The target is a SnoaL-like domain-containing protein.

Target sequence: METSLLPKVIQHFITAANKPDPDAYVNCFSEDAIVHDEGKEWAGKAAISKWSAGHHFSVHITLEPEQHKEHEGETIVAFKVDGDFDKTGLPDPLYLDFYFQLRDDKIKQLAIRLSTGWT

Starting antibody Fv, numbered sequentially along each chain: VH: QVQLVQSGAEVKKPGASVKVSCKASGYTFPRNIINWMRQAPGQGLEWMGWINPLFGLTKYADKFQGRVTFTLDTSISTAYMELSRLRSDDTAVYYCARKALGPGGPLDYWGQGTLVTVSS VL: DVVMTQSPLSLPVTLGQPASISCRSSQSVLRSDGINALHWYLQKPGQSPQLLIYKASNRASGVPDRFSGSGSGTDFTLKISRVEAEDVGVYYCMQNFTHPYTFGQGTKLEIK

Modelled complex:
Amino acid sequence: METSLLPKVIQHFITAANKPDPDAYVNCFSEDAIVHDEGKEWAGKAAISKWSAGHHFSVHITLEPEQHKEHEGETIVAFKVDGDFDKTGLPDPLYLDFYFQLRDDKIKQLAIRLSTGWT
Amino acid sequence: QVQLVQSGAEVKKPGASVKVSCKASGYTFPRNIINWMRQAPGQGLEWMGWINPLFGLTKYADKFQGRVTFTLDTSISTAYMELSRLRSDDTAVYYCARKALGPGGPLDYWGQGTLVTVSS
Amino acid sequence: DVVMTQSPLSLPVTLGQPASISCRSSQSVLRSDGINALHWYLQKPGQSPQLLIYKASNRASGVPDRFSGSGSGTDFTLKISRVEAEDVGVYYCMQNFTHPYTFGQGTKLEIK
């Protein structure tokens, strides 16, 4: 996938996610950003920092961008996901769709869902 | 050291619901699947299902489908089991247990158990 | 469902003597990668179950070497070479090869 076509903040997000760089990761979000994951909301940078520490950095998640599209004002990226977690009951490989809403070159909202296929 | 600490004993009437908590410590909570079991007085162990804490994915034993719900609060490393429409034969000790990583991994650490008594 | 059948259900043993517990599954619990998804637990009086043997033959951390497991596919055995007082309780085999996960009926070991 050619990531140079993504908005700069999303490129920085992917780099920070994979380096890993927790501070750079959280800095991609606006002060009032919201993450939607597993039917729960994480509002503001402090909550998002705690969420990313638990759900991404503590389990060494890697995000490999596979495809992206623009839809109804969102940038949607399909990631191949790996890390230090139990794979039981999950597709192999695991794909997640990240729905980014951007404002002022920051992530305003991020929603995460299991991929249902892009073809 | 890995520890699973469950909420205290409950006494319920038929038709009510119960929610049991299981707080994990001593490991990275999202790494491991949490299983739920129960044991009626003087009886053997019965598997109820599991939840994957990282993704909230659940599997329920058919016997409990429609009556049991597994949830979690990853911010406090806690899993929950809620059983609804209780009846007297739901009286049991309820256990949470962690699944060890990898294919075919065992339930390596168990909570202390939570007695739920359903008065008839 | 996979039915796990333990034998015997009651096991009185003289202190210091060997003990053997059988577990038979109604279908194979051997995974395609060669792992038997079969585990043994001890529930001591008034306690939660504790892991003894995992994947048929591996002792869990802290479990004495007088405990051993063997078998594959459908037939499994737990052996205690020399029973001690602390071994009293109910022994369960468990499969997590396929849903629903199932336990044997339990074998109550007592000192006679």
């Amino acid at each position: 996938m050619e990531t140079s076509l993504l908005p700069k903040v999303i490129q920085h997000f992917i780099t920070a996610a994979n380096k890993p760089d927790p501070d750079a990761y959280v800095n991609c979000f606006s002060e009032d950003a919201i993450v939607h994951d597993e039917g729960k909301e994480w509002a503001g940078k402090a909550a998002i920092s705690k969420w990313s520490a638990g759900h991404h950095f503590s389990v060494h998640i890697t995000l490999e961008p596979e495809q992206h599209k623009e839809h109804e004002g969102e940038t949607i990226v399909a990631f191949k996901v790996d890390g230090d977690f139990d794979k039981t009951g999950l597709p192999d490989p695991l794909y997640l769709d990240f729905y980014f809403q951007l404002r002022d070159d920051k992530i305003k909202q991020l929603a995460i869902r299991l991929s249902t296929g892009w073809t | 050291q890995v520890q699973l600490v469950q909420s205290g004993a409950e006494v319920k009437k038929p038709g009510a619901s119960v929610k049991v908590s299981c707080k994990a410590s001593g490991y990275t909570f999202p790494r491991n699947i949490i299983n739920w079991m129960r044991q009626a007085p003087g009886q053997g162990l019965e598997w109820m299902g599991w939840i994957n804490p990282l993704f909230g994915l659940t599997k329920y034993a058919d016997k409990f489908q429609g009556r049991v719900t597994f949830t979690l609060d990853t911010s406090i490393s806690t899993a929950y089991m809620e059983l609804s429409r209780l009846r007297s034969d739901d009286t049991a000790v309820y256990y949470c247990a962690r699944k060890a990583l990898g294919p075919g991994g065992p339930l390596d650490y168990w909570g202390q158990g939570t007695l739920v008594t359903v008065s008839s | 469902d996979v039915v796990m059948t333990q034998s015997p259900l009651s096991l009185p043993v003289t202190l210091g003597q060997p003990a053997s517990i059988s577990c038979r599954s109604s279908q194979s619990v051997l995974r395609s990668d060669g792992i038997n998804a079969l585990h043994w637990y001890l529930q001591k009086p008034g306690q939660s179950p504790q892991l003894l043997i995992y994947k048929a033959s591996n002792r869990a951390s802290g479990v004495p070497d007088r405990f051993s497991g063997s078998g594959s596919g459908t037939d499994f055995t737990l052996k205690i070479s020399r029973v001690e007082a602390e071994d009293v309780g109910v022994y369960y085999c468990m499969q997590n090869f396929t849903h629903p996960y199932t336990f044997g009926q339990g074998t109550k070991l007592e000192i006679k």

Nothing here is measured in a lab; every structure and outcome is a computed prediction.

## Round 1

Q: What does heavy-chain P30F do in CDR-H1?

A: Predicted affinity rises sharply. Proline only grazes target Gly54, Val59 and Phe85, whereas phenylalanine rests against the target helix at Gly54 and His55. Heavy-chain Leu101 also gains contact with target Phe85. The broad ring probably covers helix surface that proline cannot reach. This variant becomes the incumbent.

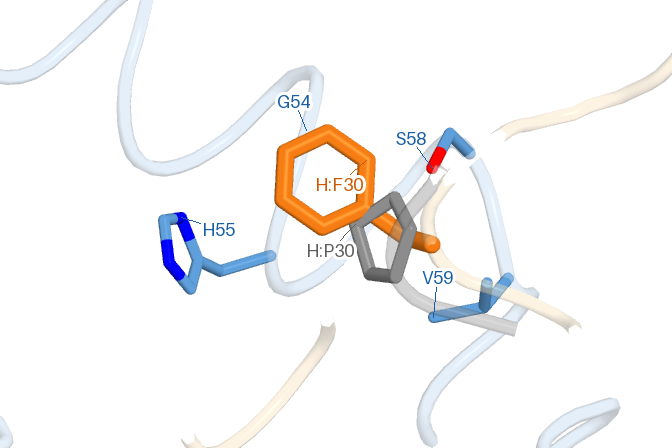
Heavy-chain P30F, old side chain in gray and new in orange, with target Gly54, His55, Ser58 and Val59 in blue. In every panel, a dashed line is a polar contact in that particular model; only those that persist from model to model count as bonds in the text.

## Round 2

Q: How does the neighboring heavy-chain R31K fare?

A: Computed binding holds steady, so the incumbent stays. Arginine's hydrogen bond to the target Asp84 backbone gives way to simple packing, while the backbone-to-backbone bond with target Asp86 survives. The side-chain bond appears dispensable.

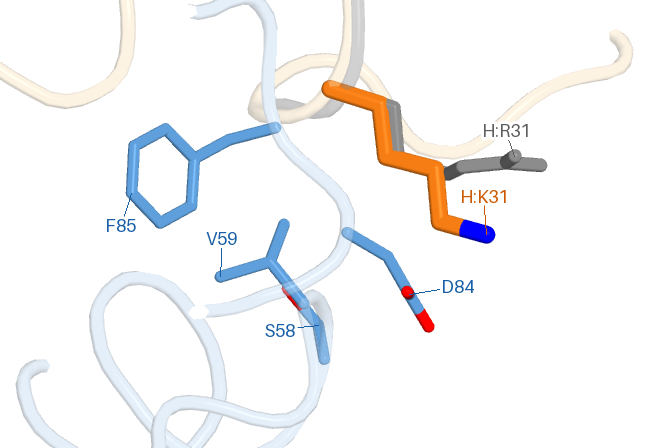
Heavy-chain R31K with target Ser58, Val59, Asp84 and Phe85.

## Round 3

Q: Heavy-chain A100S adds a hydroxyl to CDR-H3. What follows?

A: Predicted affinity is essentially unchanged, and the edit is dropped. Both residues merely brush target Asp86, and the hydroxyl finds no partner on the target.

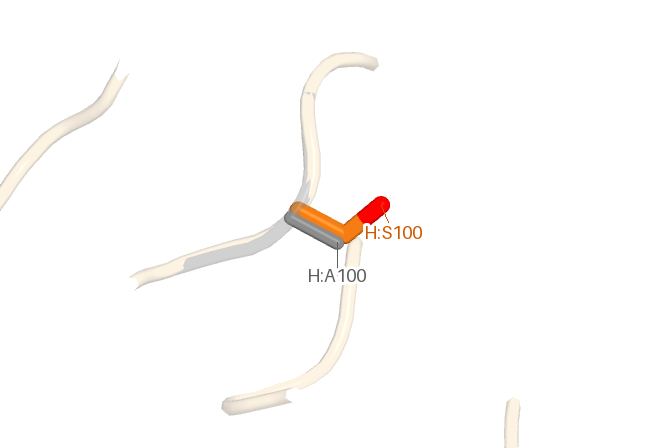
Heavy-chain A100S, with no target residue near enough to draw.

## Round 4

Q: What comes of heavy-chain L57I in CDR-H2?

A: The variant is about as likely to bind, by the model. Contact moves from target Gly89 to Leu90, suggesting that this stretch of loop accepts either aliphatic shape. The incumbent keeps leucine.

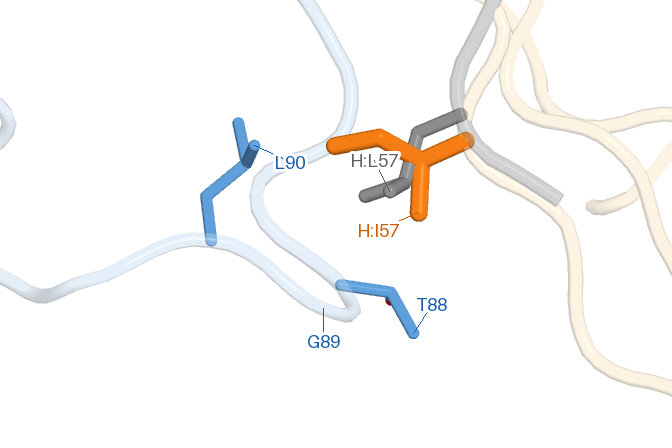
Heavy-chain L57I with target Thr88, Gly89 and Leu90.

## Round 5

Q: What happens with heavy-chain F30I, F55P and L101K, one edit per CDR?

A: Computed binding drops steeply, and none is kept. Heavy-chain Ile30 trades target Gly54 for Val59. Heavy-chain Pro55 retains target Leu90 but loses Phe85, Leu94 and a backbone hydrogen bond to Glu38. Heavy-chain Thr28 and Leu54 also let go of the target helix.

New salt bridges, from heavy-chain Lys101 to target Asp84 and heavy-chain Asp73 to target Lys40, do not compensate. Lost hydrophobic packing is a plausible cause, though no single edit can be blamed.

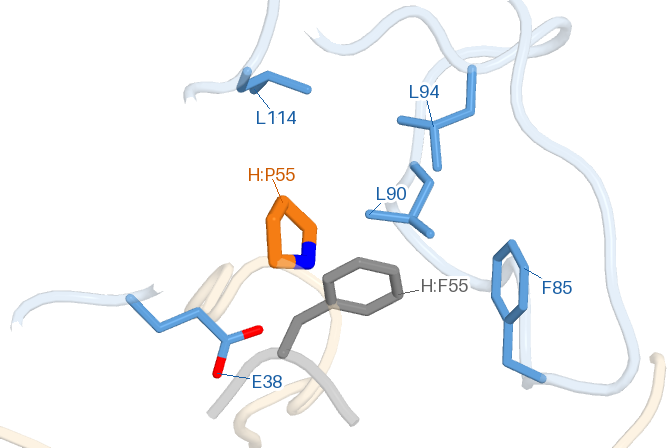
Heavy-chain F55P with target Glu38, Phe85, Leu90 and Leu94.

## Round 6

Q: How do heavy-chain F30T and F55I compare with the incumbent?

A: The pair is predicted to weaken binding and is set aside. Heavy-chain Thr30 hydrogen-bonds to the target Gly54 backbone but leaves His55, which heavy-chain Thr74 now touches. Heavy-chain Ile55 holds target Glu38 and Leu90 but misses Phe85 and Leu94, and heavy-chain Leu54 loses target Val59. Small branched side chains seem unable to replace one or both rings.

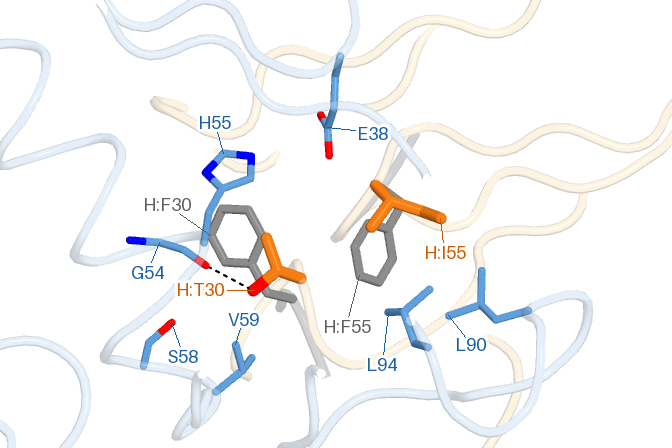
Heavy-chain F30T and F55I with target Glu38, Gly54, His55, Leu90 and Leu94.

## Round 7

Q: What is the effect of heavy-chain I33H, L54H and L101M?

A: Predicted affinity falls, so the incumbent stands. Heavy-chain His33 and Met101 keep their predecessors' contacts. In CDR-H2, His54 gains target Ile61 and a hydrogen bond to the target His55 backbone, but gives up Val59. Heavy-chain Arg31 adds packing against target Asp84, while heavy-chain Asn52 loses its bond to the target Asp86 backbone. That lost bond, or a polar ring in a largely hydrophobic spot, may account for the decline.

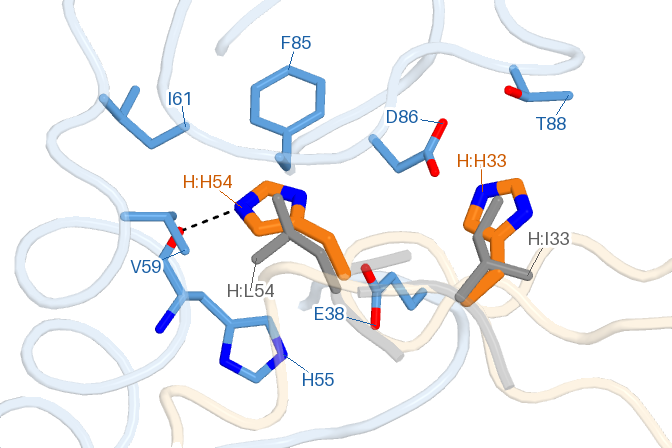
Heavy-chain L54H and I33H with target His55, Val59, Ile61, Phe85, Asp86 and Thr88.

## Round 8

Q: Heavy-chain I33N in CDR-H1 is paired with K99R in CDR-H3. What results?

A: Together they are predicted to stabilize the complex, and both enter the incumbent. Where isoleucine leans on target Asp86 and Thr88, heavy-chain Asn33 packs against Asp86 and hydrogen-bonds to it through its own backbone. Heavy-chain Arg99 preserves lysine's salt bridge to target Asp86 and adds a hydrogen bond to Thr88. Heavy-chain Leu57 loses target Gly89. Extra hydrogen bonding plausibly suits this polar stretch of loop, but the credit cannot be divided.

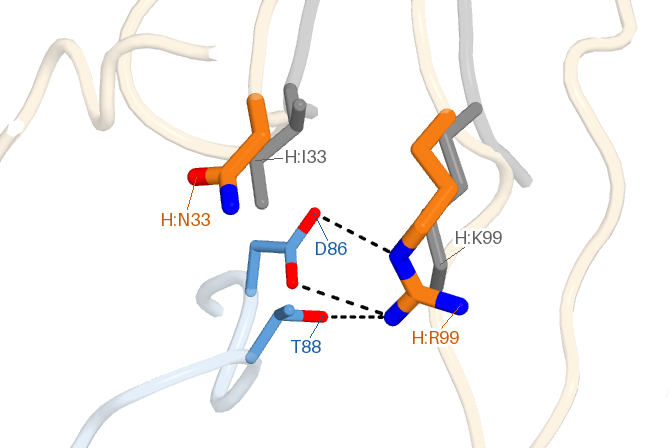
Heavy-chain I33N and K99R with target Asp86 and Thr88.

## Round 9

Q: What does heavy-chain G56N change in CDR-H2?

A: Computed binding stays level, and glycine remains. Asparagine settles against target Glu38, which glycine hardly reaches, but that contact alone apparently adds little.

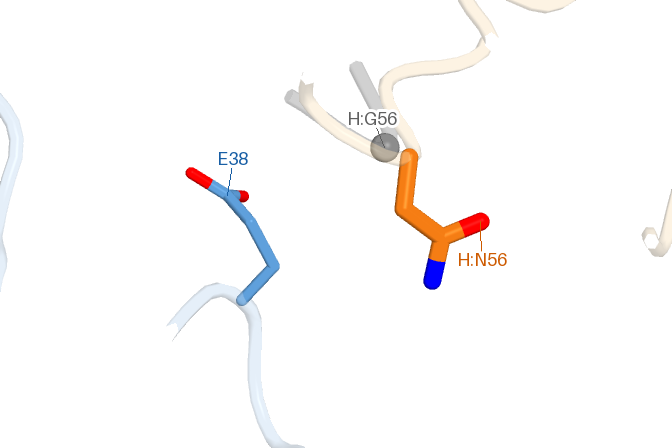
Heavy-chain G56N with target Glu38.

## Round 10

Q: How do heavy-chain R31K, N33I and L101K fare together?

A: This variant is less likely to bind, by the model, and is discarded. Both lysines form salt bridges with target Asp84, and heavy-chain Leu57 regains target Gly89. Heavy-chain Ile33 recovers target Thr88 but forfeits the backbone bond to Asp86. Since R31K alone is neutral in round 2, suspicion falls on the other two edits. Exposed salt bridges often repay little of the cost of shedding water.

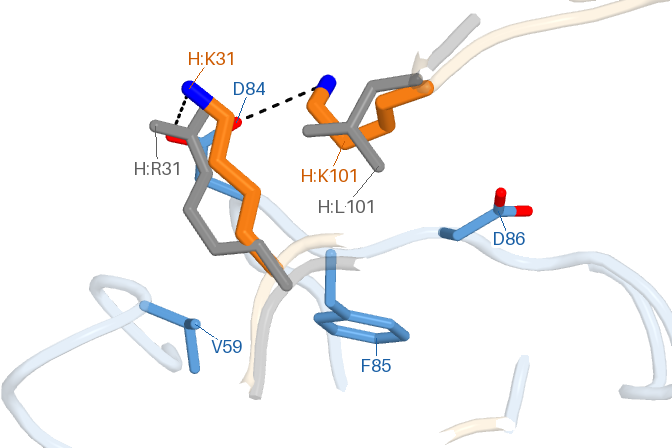
Heavy-chain R31K and L101K with target Val59, Asp84, Phe85 and Asp86.

## Round 11

Q: What about heavy-chain R31L and W50L with light-chain H99Q?

A: The set is predicted to destabilize the complex severely, leaving the incumbent in place. Heavy-chain Leu31 keeps arginine's contacts. In CDR-H2, however, Trp50 covers target Thr88 and Gly89, while leucine scarcely reaches Thr88. Light-chain Gln99 in CDR-L3 loses histidine's faint touch on target Thr88, and heavy-chain Leu101 slips off target Phe85. Removing the broad indole is the likeliest cause, though it is not tested alone.

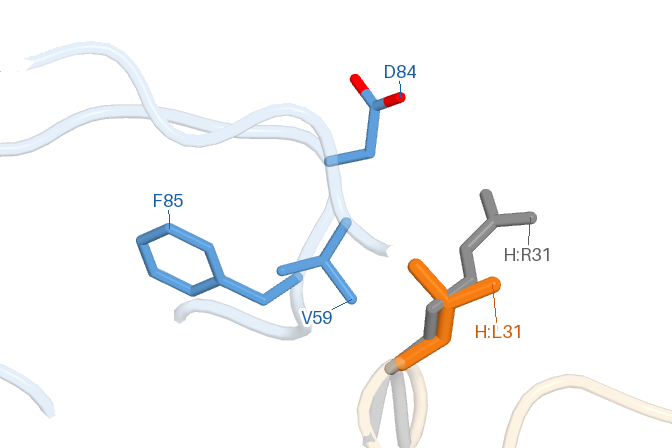
Heavy-chain R31L with target Val59, Asp84 and Phe85.

## Round 12

Q: Heavy-chain L101F puts a ring in CDR-H3. What is the outcome?

A: Predicted affinity hardly moves, so leucine stays. The ring keeps target Phe85 and exchanges Asp86 for Asp84. Heavy-chain Asn33 gains a hydrogen bond to target Asp86 as heavy-chain Arg99 loses its bond to target Thr88, so the changes may cancel.

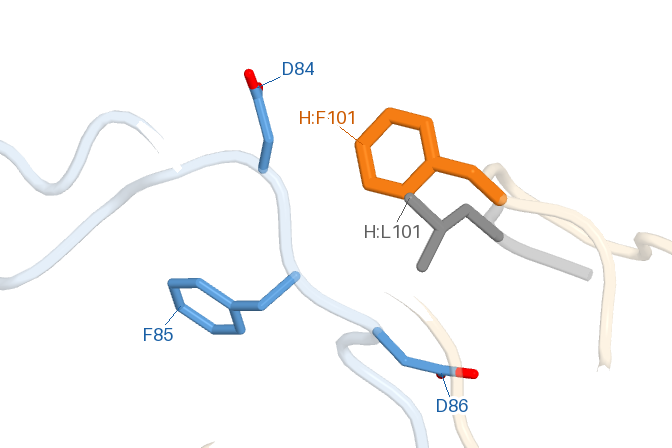
Heavy-chain L101F with target Asp84, Phe85 and Asp86.

## Round 13

Q: What follows from heavy-chain N33Y, N52Y and R99H?

A: Computed binding goes far down, and the incumbent is retained. Both tyrosines pack against the target loop and hydrogen-bond to its backbone, but heavy-chain His99 only rests on target Thr88, with no salt bridge to Asp86.

The antibody also shifts position. Heavy-chain Phe55 gains target Ile61, Val81 and Leu96, while heavy-chain Arg31 loses its backbone bond to target Asp86, and heavy-chain Trp50 and Leu101 lose target Thr88 and Phe85, respectively. The added bulk may pry apart the network around Asp86.

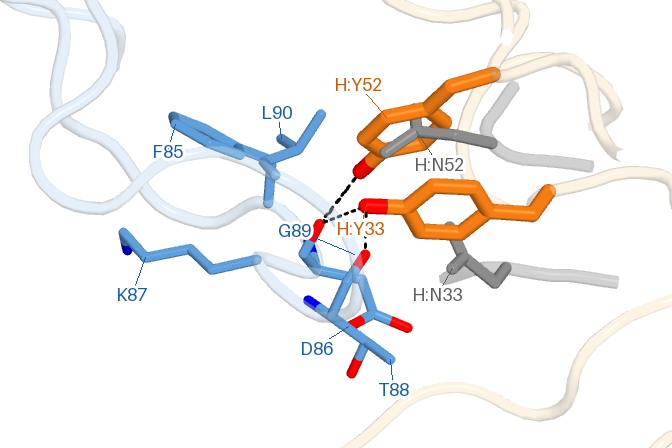
Heavy-chain N33Y and N52Y with the target loop from Phe85 to Leu90.

## Round 14

Q: How do heavy-chain F30Y, R31K and G56T compare with the incumbent?

A: They are predicted to strengthen binding, and all are kept. Heavy-chain Tyr30 still lies against target Gly54 and His55, and heavy-chain Lys31 preserves contacts with target Val59, Asp84 and Asp86. The new feature is a hydrogen bond from heavy-chain Thr56 to target Glu38, which neither glycine nor asparagine makes. It may explain the gain, although the edit is not isolated.

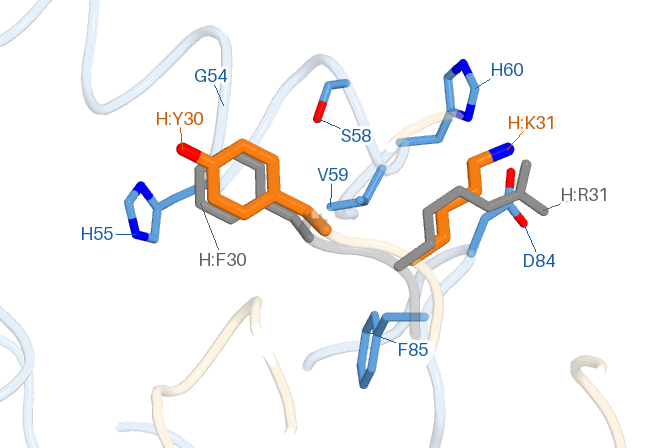
Heavy-chain R31K and F30Y with target Gly54, His55, Val59 and Asp84.

## What the predictions favor

The round 14 variant ranks best, with predicted affinity far above the start. It carries heavy-chain P30Y, R31K, I33N, G56T and K99R.

Final sequence: VH: QVQLVQSGAEVKKPGASVKVSCKASGYTFYKNNINWMRQAPGQGLEWMGWINPLFTLTKYADKFQGRVTFTLDTSISTAYMELSRLRSDDTAVYYCARRALGPGGPLDYWGQGTLVTVSS VL: DVVMTQSPLSLPVTLGQPASISCRSSQSVLRSDGINALHWYLQKPGQSPQLLIYKASNRASGVPDRFSGSGSGTDFTLKISRVEAEDVGVYYCMQNFTHPYTFGQGTKLEIK

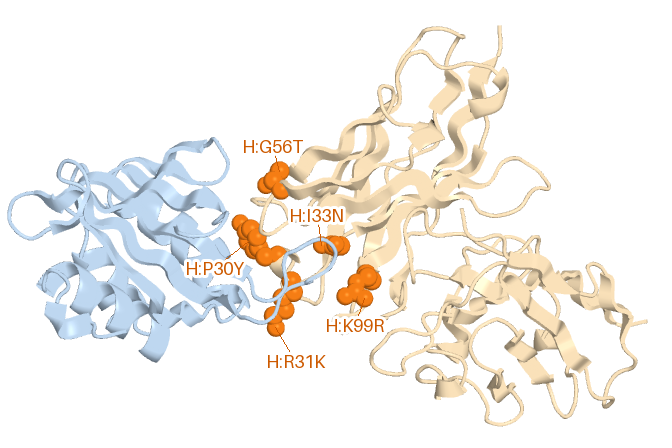
The final complex, target in pale blue and antibody in pale orange, with side chains that differ from the start as orange spheres.

The heavy chain carries the modelled interface. Against the target helix, the predictions favor an aromatic ring at heavy-chain position 30, the only gain traced to a single edit. Evidence from combined edits favors hydrophobic heavy-chain Leu54 and Phe55 around target Phe85, and heavy-chain Trp50 over target Thr88 and Gly89.

Around target Asp86, they favor compact polar residues at heavy-chain positions 33 and 52 and a positive charge at 99. A small hydrogen-bond donor at heavy-chain position 56 appears to suit target Glu38, while heavy-chain positions 31, 57, 100 and 101 tolerate conservative edits.

They disfavor combinations that shrink the aromatic side chains, put a polar ring at heavy-chain position 54, or crowd the target Asp86 loop while removing its salt bridge. New salt bridges to target Asp84 do not rescue predicted binding in either variant that forms them.